The target was a DUF4258 domain-containing protein from the Telluria group.

Target sequence: MTTKQARKRTQLSKQQLEAYIRAESLDSQNVFFTNHVKQQMRKRHISVACVISTLREGRIKRTPEPNTMLGTLECRMEHYCTGHNVGVVVAISDDVPDLVLVTAMYI

Starting nanobody, numbered sequentially: QVQLQESGGGLVQPGGSLRLSCAASGFLSSIDYMRWYRQAPGEEREFVAFIGDDGRRINYADSVKGRFTISRDNGKNTLYLQMNSLKPEDTAVYFCVAVRGSRVDSWGQGTQVTVSS

The two are predicted to dock like this:
């Protein structure tokens, strides 16, 4: 069982996905913090500032993973912040410009 | 796990309206957002609408924007999809979905919407 996935964003290179995420993160209306990511940030002491800087300045090092159940593409942005490498997993789709923040961790 | 039950589907003429309901029960805390999807025969499922857990972040697929409205009844844990100006291409089984993190927590069983003259 698969959900129709937007082809435009899933065909982008890592560099193009980085640029897309960086650009969309400049508008706070495009960034959705899930309760799960908020809980992980609290548990792991990862600040909103670090998460935002990771979206705006980070890089994708791991191959993005399609989520066929939701029709989204999951990308992990990585950035050095406050003495640690921080990862933020972001789900994107072609249907809406939203960056859905799934989780955050230290790497 | 959340249990979801859709209702409100039916047969309607082009240009008509229907309101779908999705009743949620069980453990609702930490559900991050809910979506409506639809699936026509022989097609893949298609995203329709998104609503965040606070009821404020809302988005629609381009194909339904301006015609459909997603909303939530805070007092009843019920998700709604108001569908106006229905077209034959809106014919599908409509599903609500509850999402926790990146994982689908549960799907509803679906409700059939048929738009035909």
């Amino acid at each position: 069982m698969t959900t129709k996935q937007a082809r435009k964003r899933t065909q982008l290179s890592k560099q193009q996905l980085e640029a897309y995420i960086r650009a969309e993160s400049l508008d706070s209306q495009n960034v959705f913090f899930t309760n799960h990511v908020k809980q992980q940030m609290r548990k792991r002491h990862i600040s909103v500032a670090c998460v935002i800087s990771t979206l705006r300045e980070g890089r994708i090092k791991r191959t993005p993973e399609p989520n066929t159940m939701l029709g989204t593409l999951e990308c992990r942005m990585e950035h050095y912040c406050t003495g640690h490498n921080v990862g933020v997993v972001v789900a994107i789709s072609d249907d809406v410009p939203d960056l859905v923040l799934v989780t955050a961790m230290y790497i | 796990q959340v249990q979801l039950q859709e209702s409100g589907g039916g047969l309607v003429q082009p240009g008509g309206s229907l309101r779908l309901s999705c009743a949620a029960s069980g453990f609702l805390s930490s559900i991050d957002y809910m979506r409506w999807y639809r699936q026509a025969p022989g097609e893949e499922r298609e995203f329709v609408a998104f609503i965040g857990d606070d009821g404020r972040r809302i988005n629609y697929a381009d194909s339904v924007k301006g015609r459909f409205t997603i909303s939530r009844d805070n007092g009843k844990n019920t998700l709604y999809l108001q569908m106006n100006s229905l077209k034959p291409e809106d014919t599908a089984v409509y599903f609500c979905v509850a999402v926790r993190g990146s994982r689908v927590d549960s799907w509803g069983q679906g409700t059939q919407v048929t738009v035909s003259s």

All structures and binding outcomes here were predicted by a model, and none was measured in an experiment.

## Variant 1

In the binder, Phe50 to Pro replaced a ring resting on target Phe32. Ser102 to Glu changed a residue that touched target Val102 and hydrogen-bonded through its backbone to target Asn67. The variant ranked lower than the parent sequence. It had no reliable docking, possibly because proline distorted its strand.

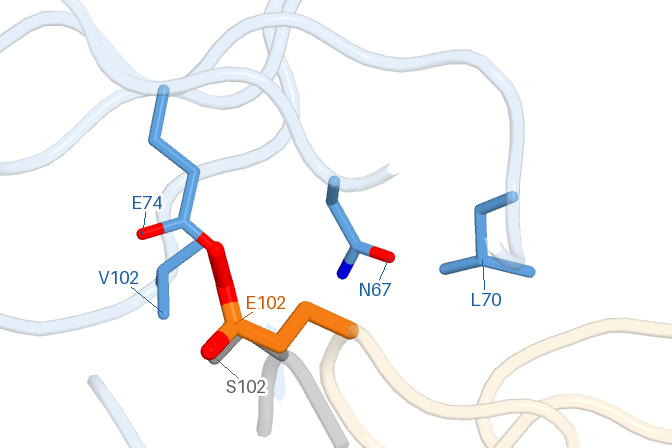
Ser102 to Glu is shown near target Asn67, Glu74 and Val102, with the old side chain gray, the new one orange and target residues blue. The close-ups each come from a single predicted structure, whose polar contacts are dashed; the text follows the consensus of the predictions, so the two can differ.

## Variant 2

Gly52 to Asp, at a position grazing target Phe32, came with Ser102 to Gly beside target Val102. Computed binding fell sharply. The model could not place the binder with confidence, so crowding at 52 or a looser CDR3 remained guesses.

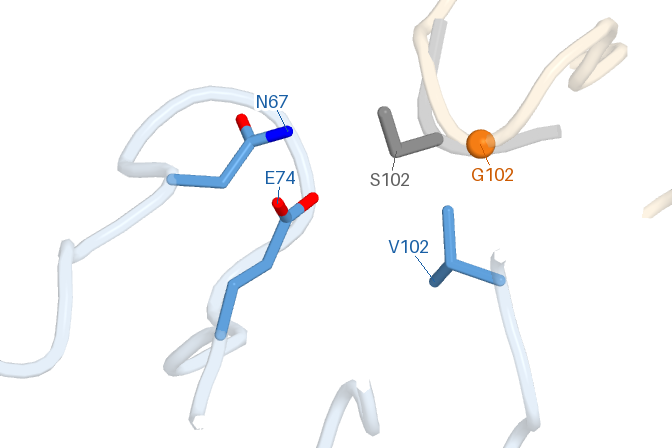
Ser102 to Gly is shown with target Asn67, Glu74 and Val102.

## Variant 3

Phe50 to Val and Ser102 to Arg altered the contacts with target Phe32 and Val102. This pair ranked lower. Arg102 kept the serine's contacts and added a salt bridge to target Glu74, but Val50 only brushed target Val96 and Asp98. Losing the aromatic contact probably outweighed the new charge pair.

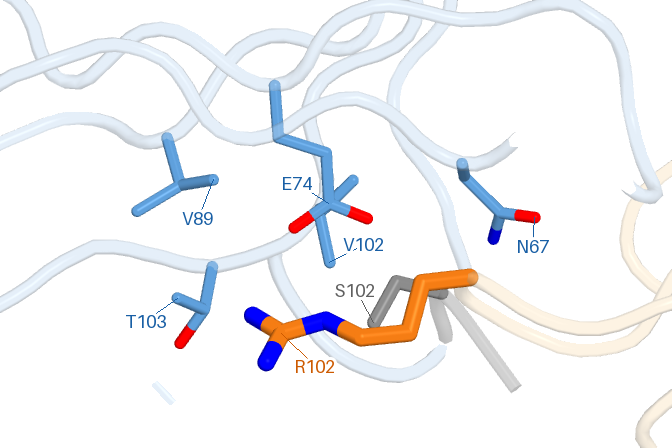
Ser102 to Arg appears among target Asn67, Glu74 and Val102.

## Variant 4

Tyr33 to Trp enlarged a ring in light contact with target Phe32, Leu70 and Val100, while Ser102 to Gly removed the side chain near target Val102. The swaps were predicted to be very damaging. No dependable complex emerged to explain why.

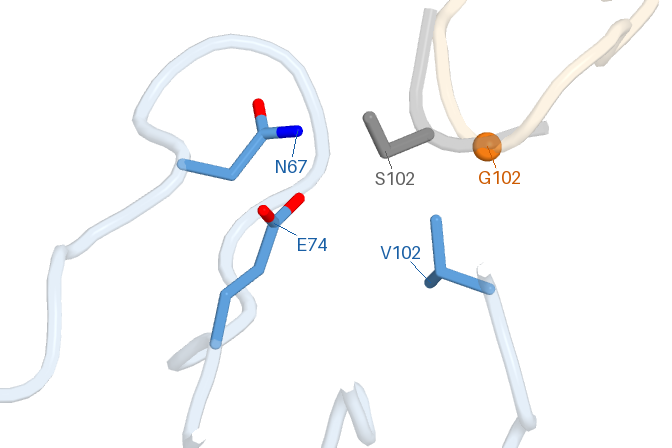
Ser102 to Gly is overlaid on the parent's pose, near target Asn67, Glu74 and Val102.

## Variant 5

Asp32 to Tyr replaced a residue that touched target Thr34 and hydrogen-bonded to the backbone of target Asn35 and His36. Asn59 to Arg changed one that lay against target Val96 and hydrogen-bonded to target Asp98. Computed binding went up, and this became the parent sequence.

Arg59 stayed against target Val96 and formed a salt bridge with Asp98, a plausible source of the gain. Tyr32 made no lasting contact, but binder Ser30 and Ile31 now engaged target Asn35, and binder Tyr33 settled against target Phe32. Binder Tyr37 lost its packing with target Leu70, and binder Asp53 a hydrogen bond to target Asn35. Neither swap was tested alone.

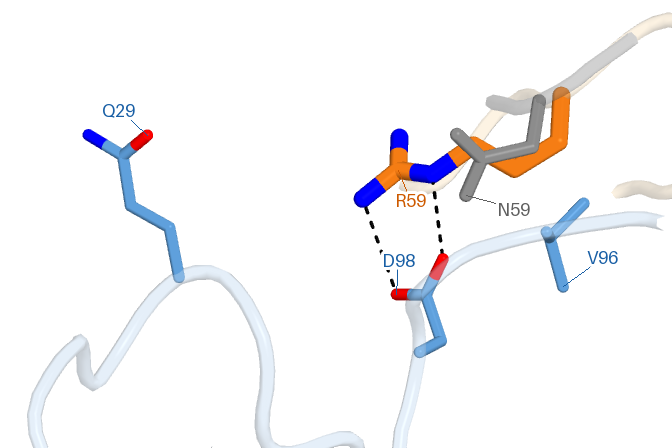
Asn59 to Arg is shown with target Gln29, Val96 and Asp98.

## Variant 6

Phe50 to Gly and Arg57 to Tyr changed two neighbors of target Phe32. Arg57 also hydrogen-bonded to the backbone of target Gln29 and Val31 and formed a salt bridge with target Asp98. The variant ranked far lower. Its placement was uncertain, perhaps because a ring and a charge disappeared together.

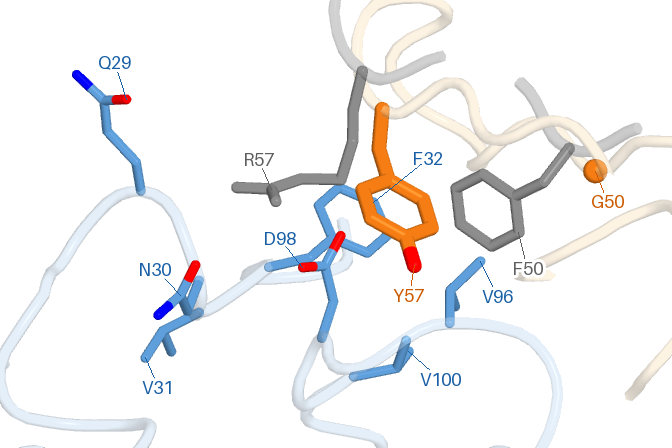
Arg57 to Tyr and Phe50 to Gly appear with target Gln29, Val31, Phe32 and Asp98.

## Variant 7

Arg57 to Ile removed the same polar network, and Val99 to Gln put an amide where valine met target Leu70. Computed binding dropped steeply. No trustworthy pose was found; each swap may have mismatched the polarity of its site.

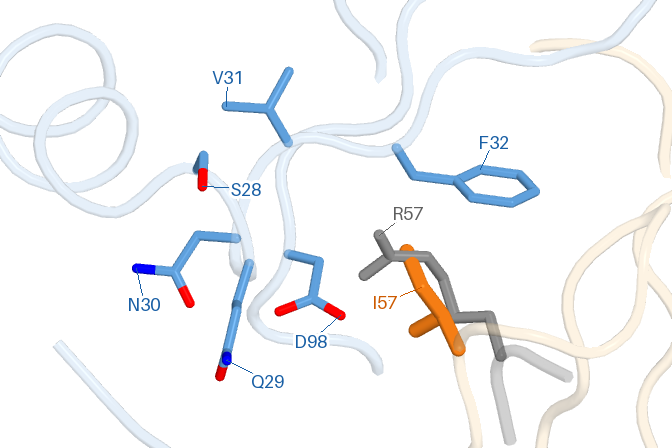
Arg57 to Ile is drawn beside target Gln29, Val31, Phe32 and Asp98.

## Variant 8

Asp53 to Ser shortened a residue touching target Phe32, Thr34 and Asn35, with a hydrogen bond to the Asn35 backbone. Val104 to Ile added bulk against target Met69 and Leu70. The pair was predicted to be strongly damaging. With the docking unresolved, the contacts offered no explanation.

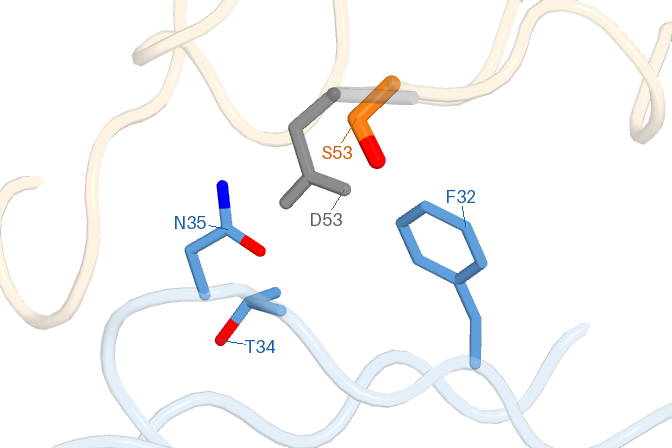
Asp53 to Ser is shown with target Phe32, Thr34 and Asn35.

## Variant 9

Arg57 to Glu reversed the charge facing target Asp98, and Ser102 to Arg replaced a serine now hydrogen-bonded to target Glu74. The result ranked far below the parent sequence. It lacked a settled pose, though repulsion from target Asp98 was a reasonable suspect.

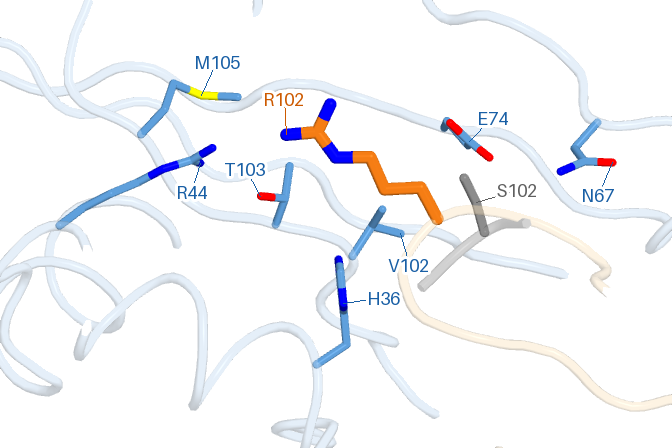
Ser102 to Arg is overlaid on the parent's pose, near target Asn67, Glu74 and Val102.

## Variant 10

Tyr33 to Leu and Phe50 to Asp removed two rings from around target Phe32; Tyr33 had also touched target Thr34 and Val100. Computed binding went down heavily. The binder had no clear placement, consistent with this largely nonpolar patch preferring aromatic partners.

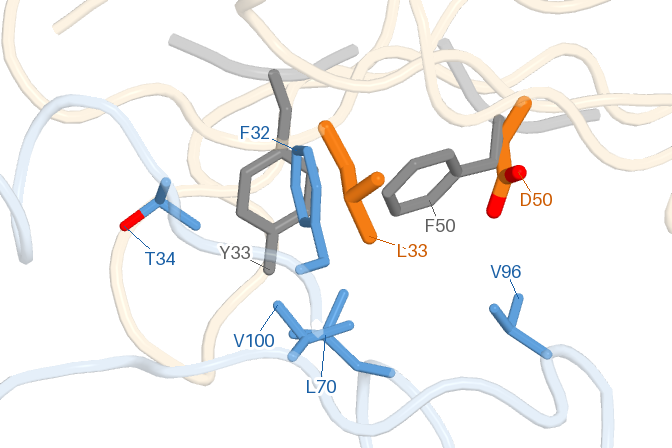
Tyr33 to Leu and Phe50 to Asp appear with target Phe32, Thr34 and Val100.

## Variant 11

Ser30 to Gly changed a residue whose backbone bonded to target Asn35, and Arg59 to Asn restored the original partner of target Asp98. This ranked much lower. Gly30 kept its bond, but Asn59 offered a hydrogen bond in place of the salt bridge. Binder Ile31, Asp53 and Arg100 also lost packing contacts. The missing charge likely mattered, although glycine's flexibility could have contributed.

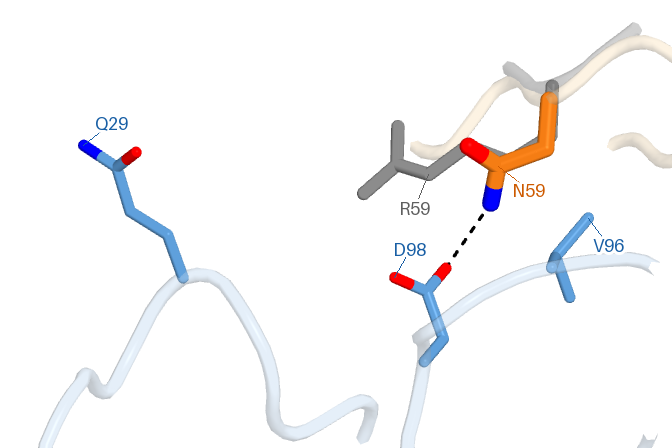
Arg59 to Asn is shown with target Gln29, Val96 and Asp98.

## Variant 12

Asp53 to Gly deleted the side chain bonded to target Asn35, while Ser102 to Asp put an acid near target Glu74. The combination was predicted to be severely damaging. No convincing pose remained to separate the two effects.

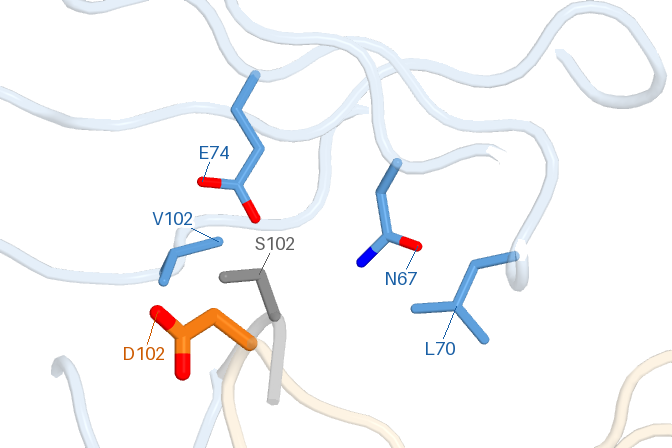
Ser102 to Asp is drawn with target Asn67, Glu74 and Val102.

## Variant 13

Ser102 to Asp, beside target Glu74, was paired with Val104 to Asp, at the contact with target Met69 and Leu70. Computed binding declined. The binder shifted, leaving neither aspartate in steady contact. Binder Tyr32 reached target His36 and Val102, and binder Arg35 paired with target Asp95, while other CDR1 contacts were lost. A charge at 104 probably suited its greasy neighbors poorly.

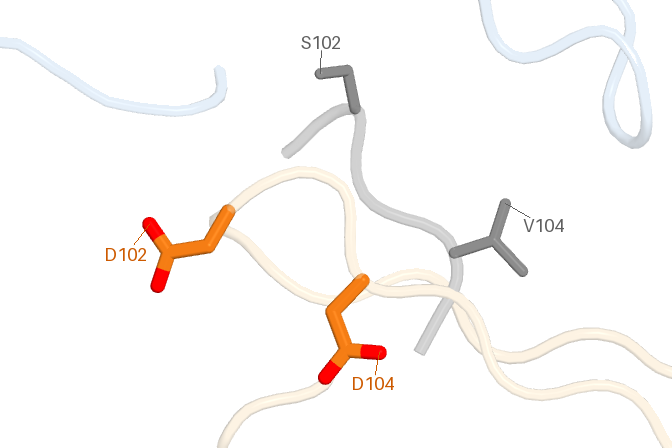
Ser102 to Asp and Val104 to Asp are shown with the parent overlaid on the new pose and no target residue close enough to draw.

## Variant 14

Arg57 to His and Arg59 to Asn replaced both salt-bridge partners of target Asp98. The variant ranked lower. Both new residues hydrogen-bonded to that aspartate, but His57 missed the backbone of target Gln29 and Val31. Contacts gained elsewhere apparently could not make up for arginine's reach and charge.

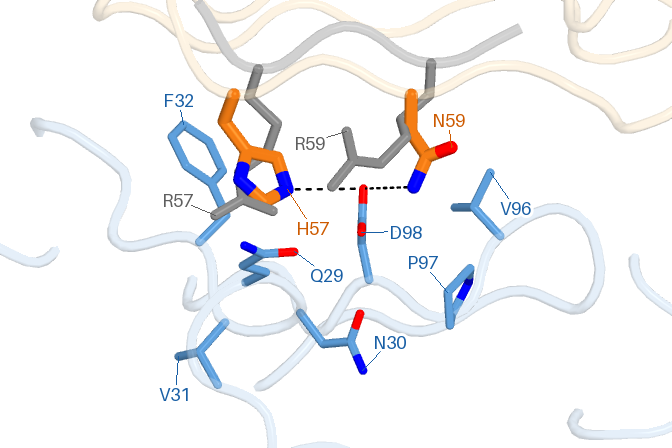
Arg57 to His and Arg59 to Asn appear with target Gln29, Phe32, Val96 and Asp98.

## Variant 15

Asp53 to Glu and Arg59 to Lys kept the charges facing target Asn35 and Asp98, respectively. Computed binding went down. Lys59 retained the salt bridge but left target Val96, while Glu53 held target Asn35 but left Phe32 and Thr34. Shape seemed to matter as well as charge.

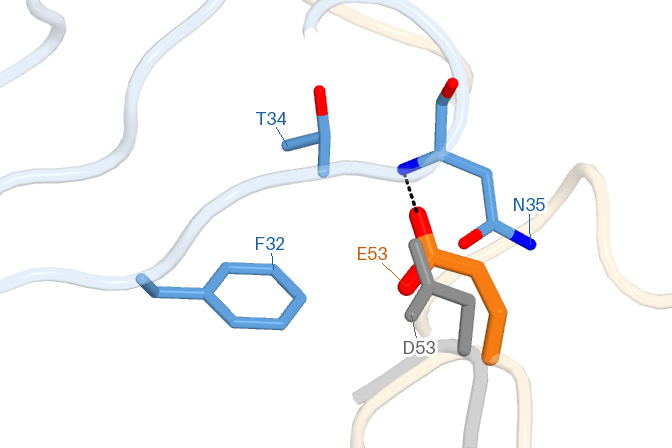
Asp53 to Glu is shown with target Phe32, Thr34 and Asn35.

## Variant 16

Arg57 to Tyr and Arg59 to Tyr exchanged both positive residues at target Asp98 for rings. This was predicted to be highly damaging. The docking became unreliable, plausibly because the target's acid had lost its countercharges.

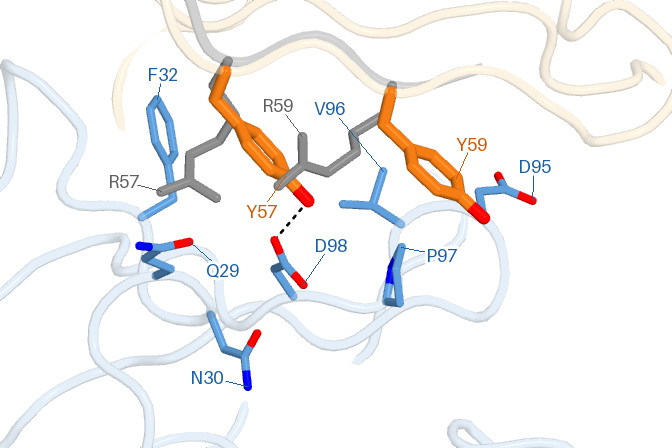
Arg57 to Tyr and Arg59 to Tyr appear near target Gln29, Phe32 and Asp98.

## Variant 17

Asp53 to Phe removed a hydrogen-bond partner of target Asn35, and Arg59 to Tyr removed a salt bridge to target Asp98. The design ranked far lower. No firm pose emerged, and the rings were presumably poor substitutes for those polar links.

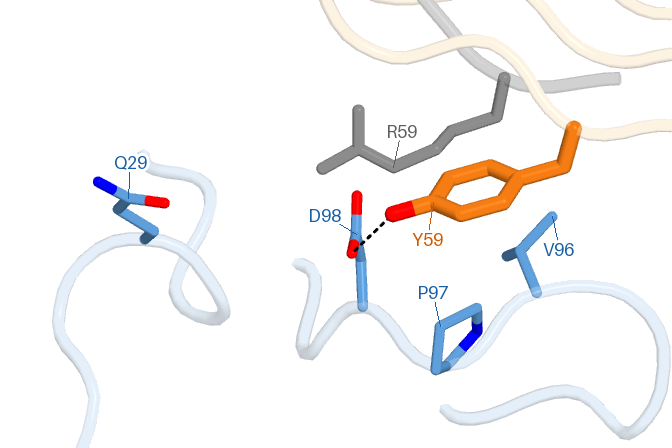
Arg59 to Tyr is drawn with target Gln29, Val96 and Asp98.

## Variant 18

Phe50 to Tyr added a hydroxyl to the ring against target Phe32. Ser102 to Asp changed the residue contacting target Asn67, Glu74 and Val102. Computed binding rose greatly, and both swaps entered the parent sequence.

Tyr50 kept the aromatic contact and hydrogen-bonded to target Asp98. Binder Arg59 gained a bond to the backbone of target Gln29, and binder Tyr37 again nestled against target Leu70, though binder Arg57 lost its packing with target Asp98. Asp102 preserved the backbone bond to target Asn67 but sat near the like-charged Glu74. Tyr50 therefore looked the likelier contributor, but no variant isolated it.

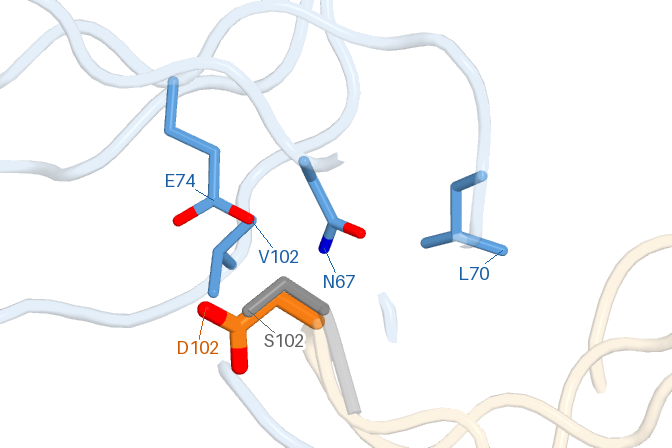
Ser102 to Asp is shown with target Asn67, Leu70, Glu74 and Val102.

## Variant 19

Tyr50 to Ile removed the ring spanning target Phe32 and Asp98, and Arg100 to Asp reversed a charge resting against target His36. The pair ranked far below the parent sequence. It could not be docked with confidence, perhaps again for want of a ring at 50.

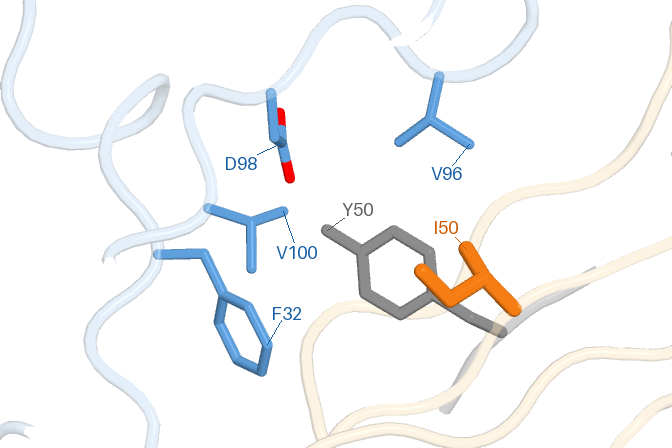
Tyr50 to Ile appears with target Phe32, Val96, Asp98 and Val100.

## What the predictions favored

Variant 18 was the best design and ranked far above the start. It carried Asp32 to Tyr, Phe50 to Tyr, Asn59 to Arg and Ser102 to Asp.

Final sequence: QVQLQESGGGLVQPGGSLRLSCAASGFLSSIYYMRWYRQAPGEEREFVAYIGDDGRRIRYADSVKGRFTISRDNGKNTLYLQMNSLKPEDTAVYFCVAVRGDRVDSWGQGTQVTVSS

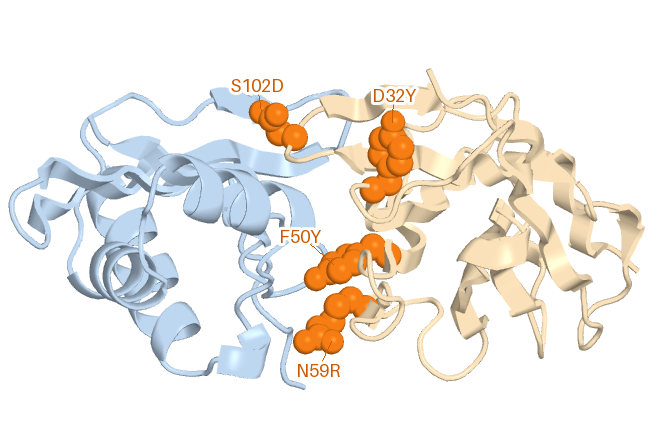
The final complex is shown with the target pale blue, the binder pale orange and side chains that differ from the start as orange spheres.

Because swaps always came in pairs, preferences at single positions were inferences. The predictions favored aromatic residues at binder positions 33 and 50 around target Phe32, with binder Tyr50, Arg57 and Arg59 converging on target Asp98. They also favored a short acid at 53 for the backbone of target Asn35, and hydrophobic cover for target Met69 and Leu70 from binder Tyr37, Val99, Val104 and Trp107. Position 102 bonded through its backbone, and its side-chain preference stayed unclear.

The changes to avoid were losing the ring at 50, replacing either arginine facing target Asp98, resizing Asp53, and putting polar side chains at 99 or 104.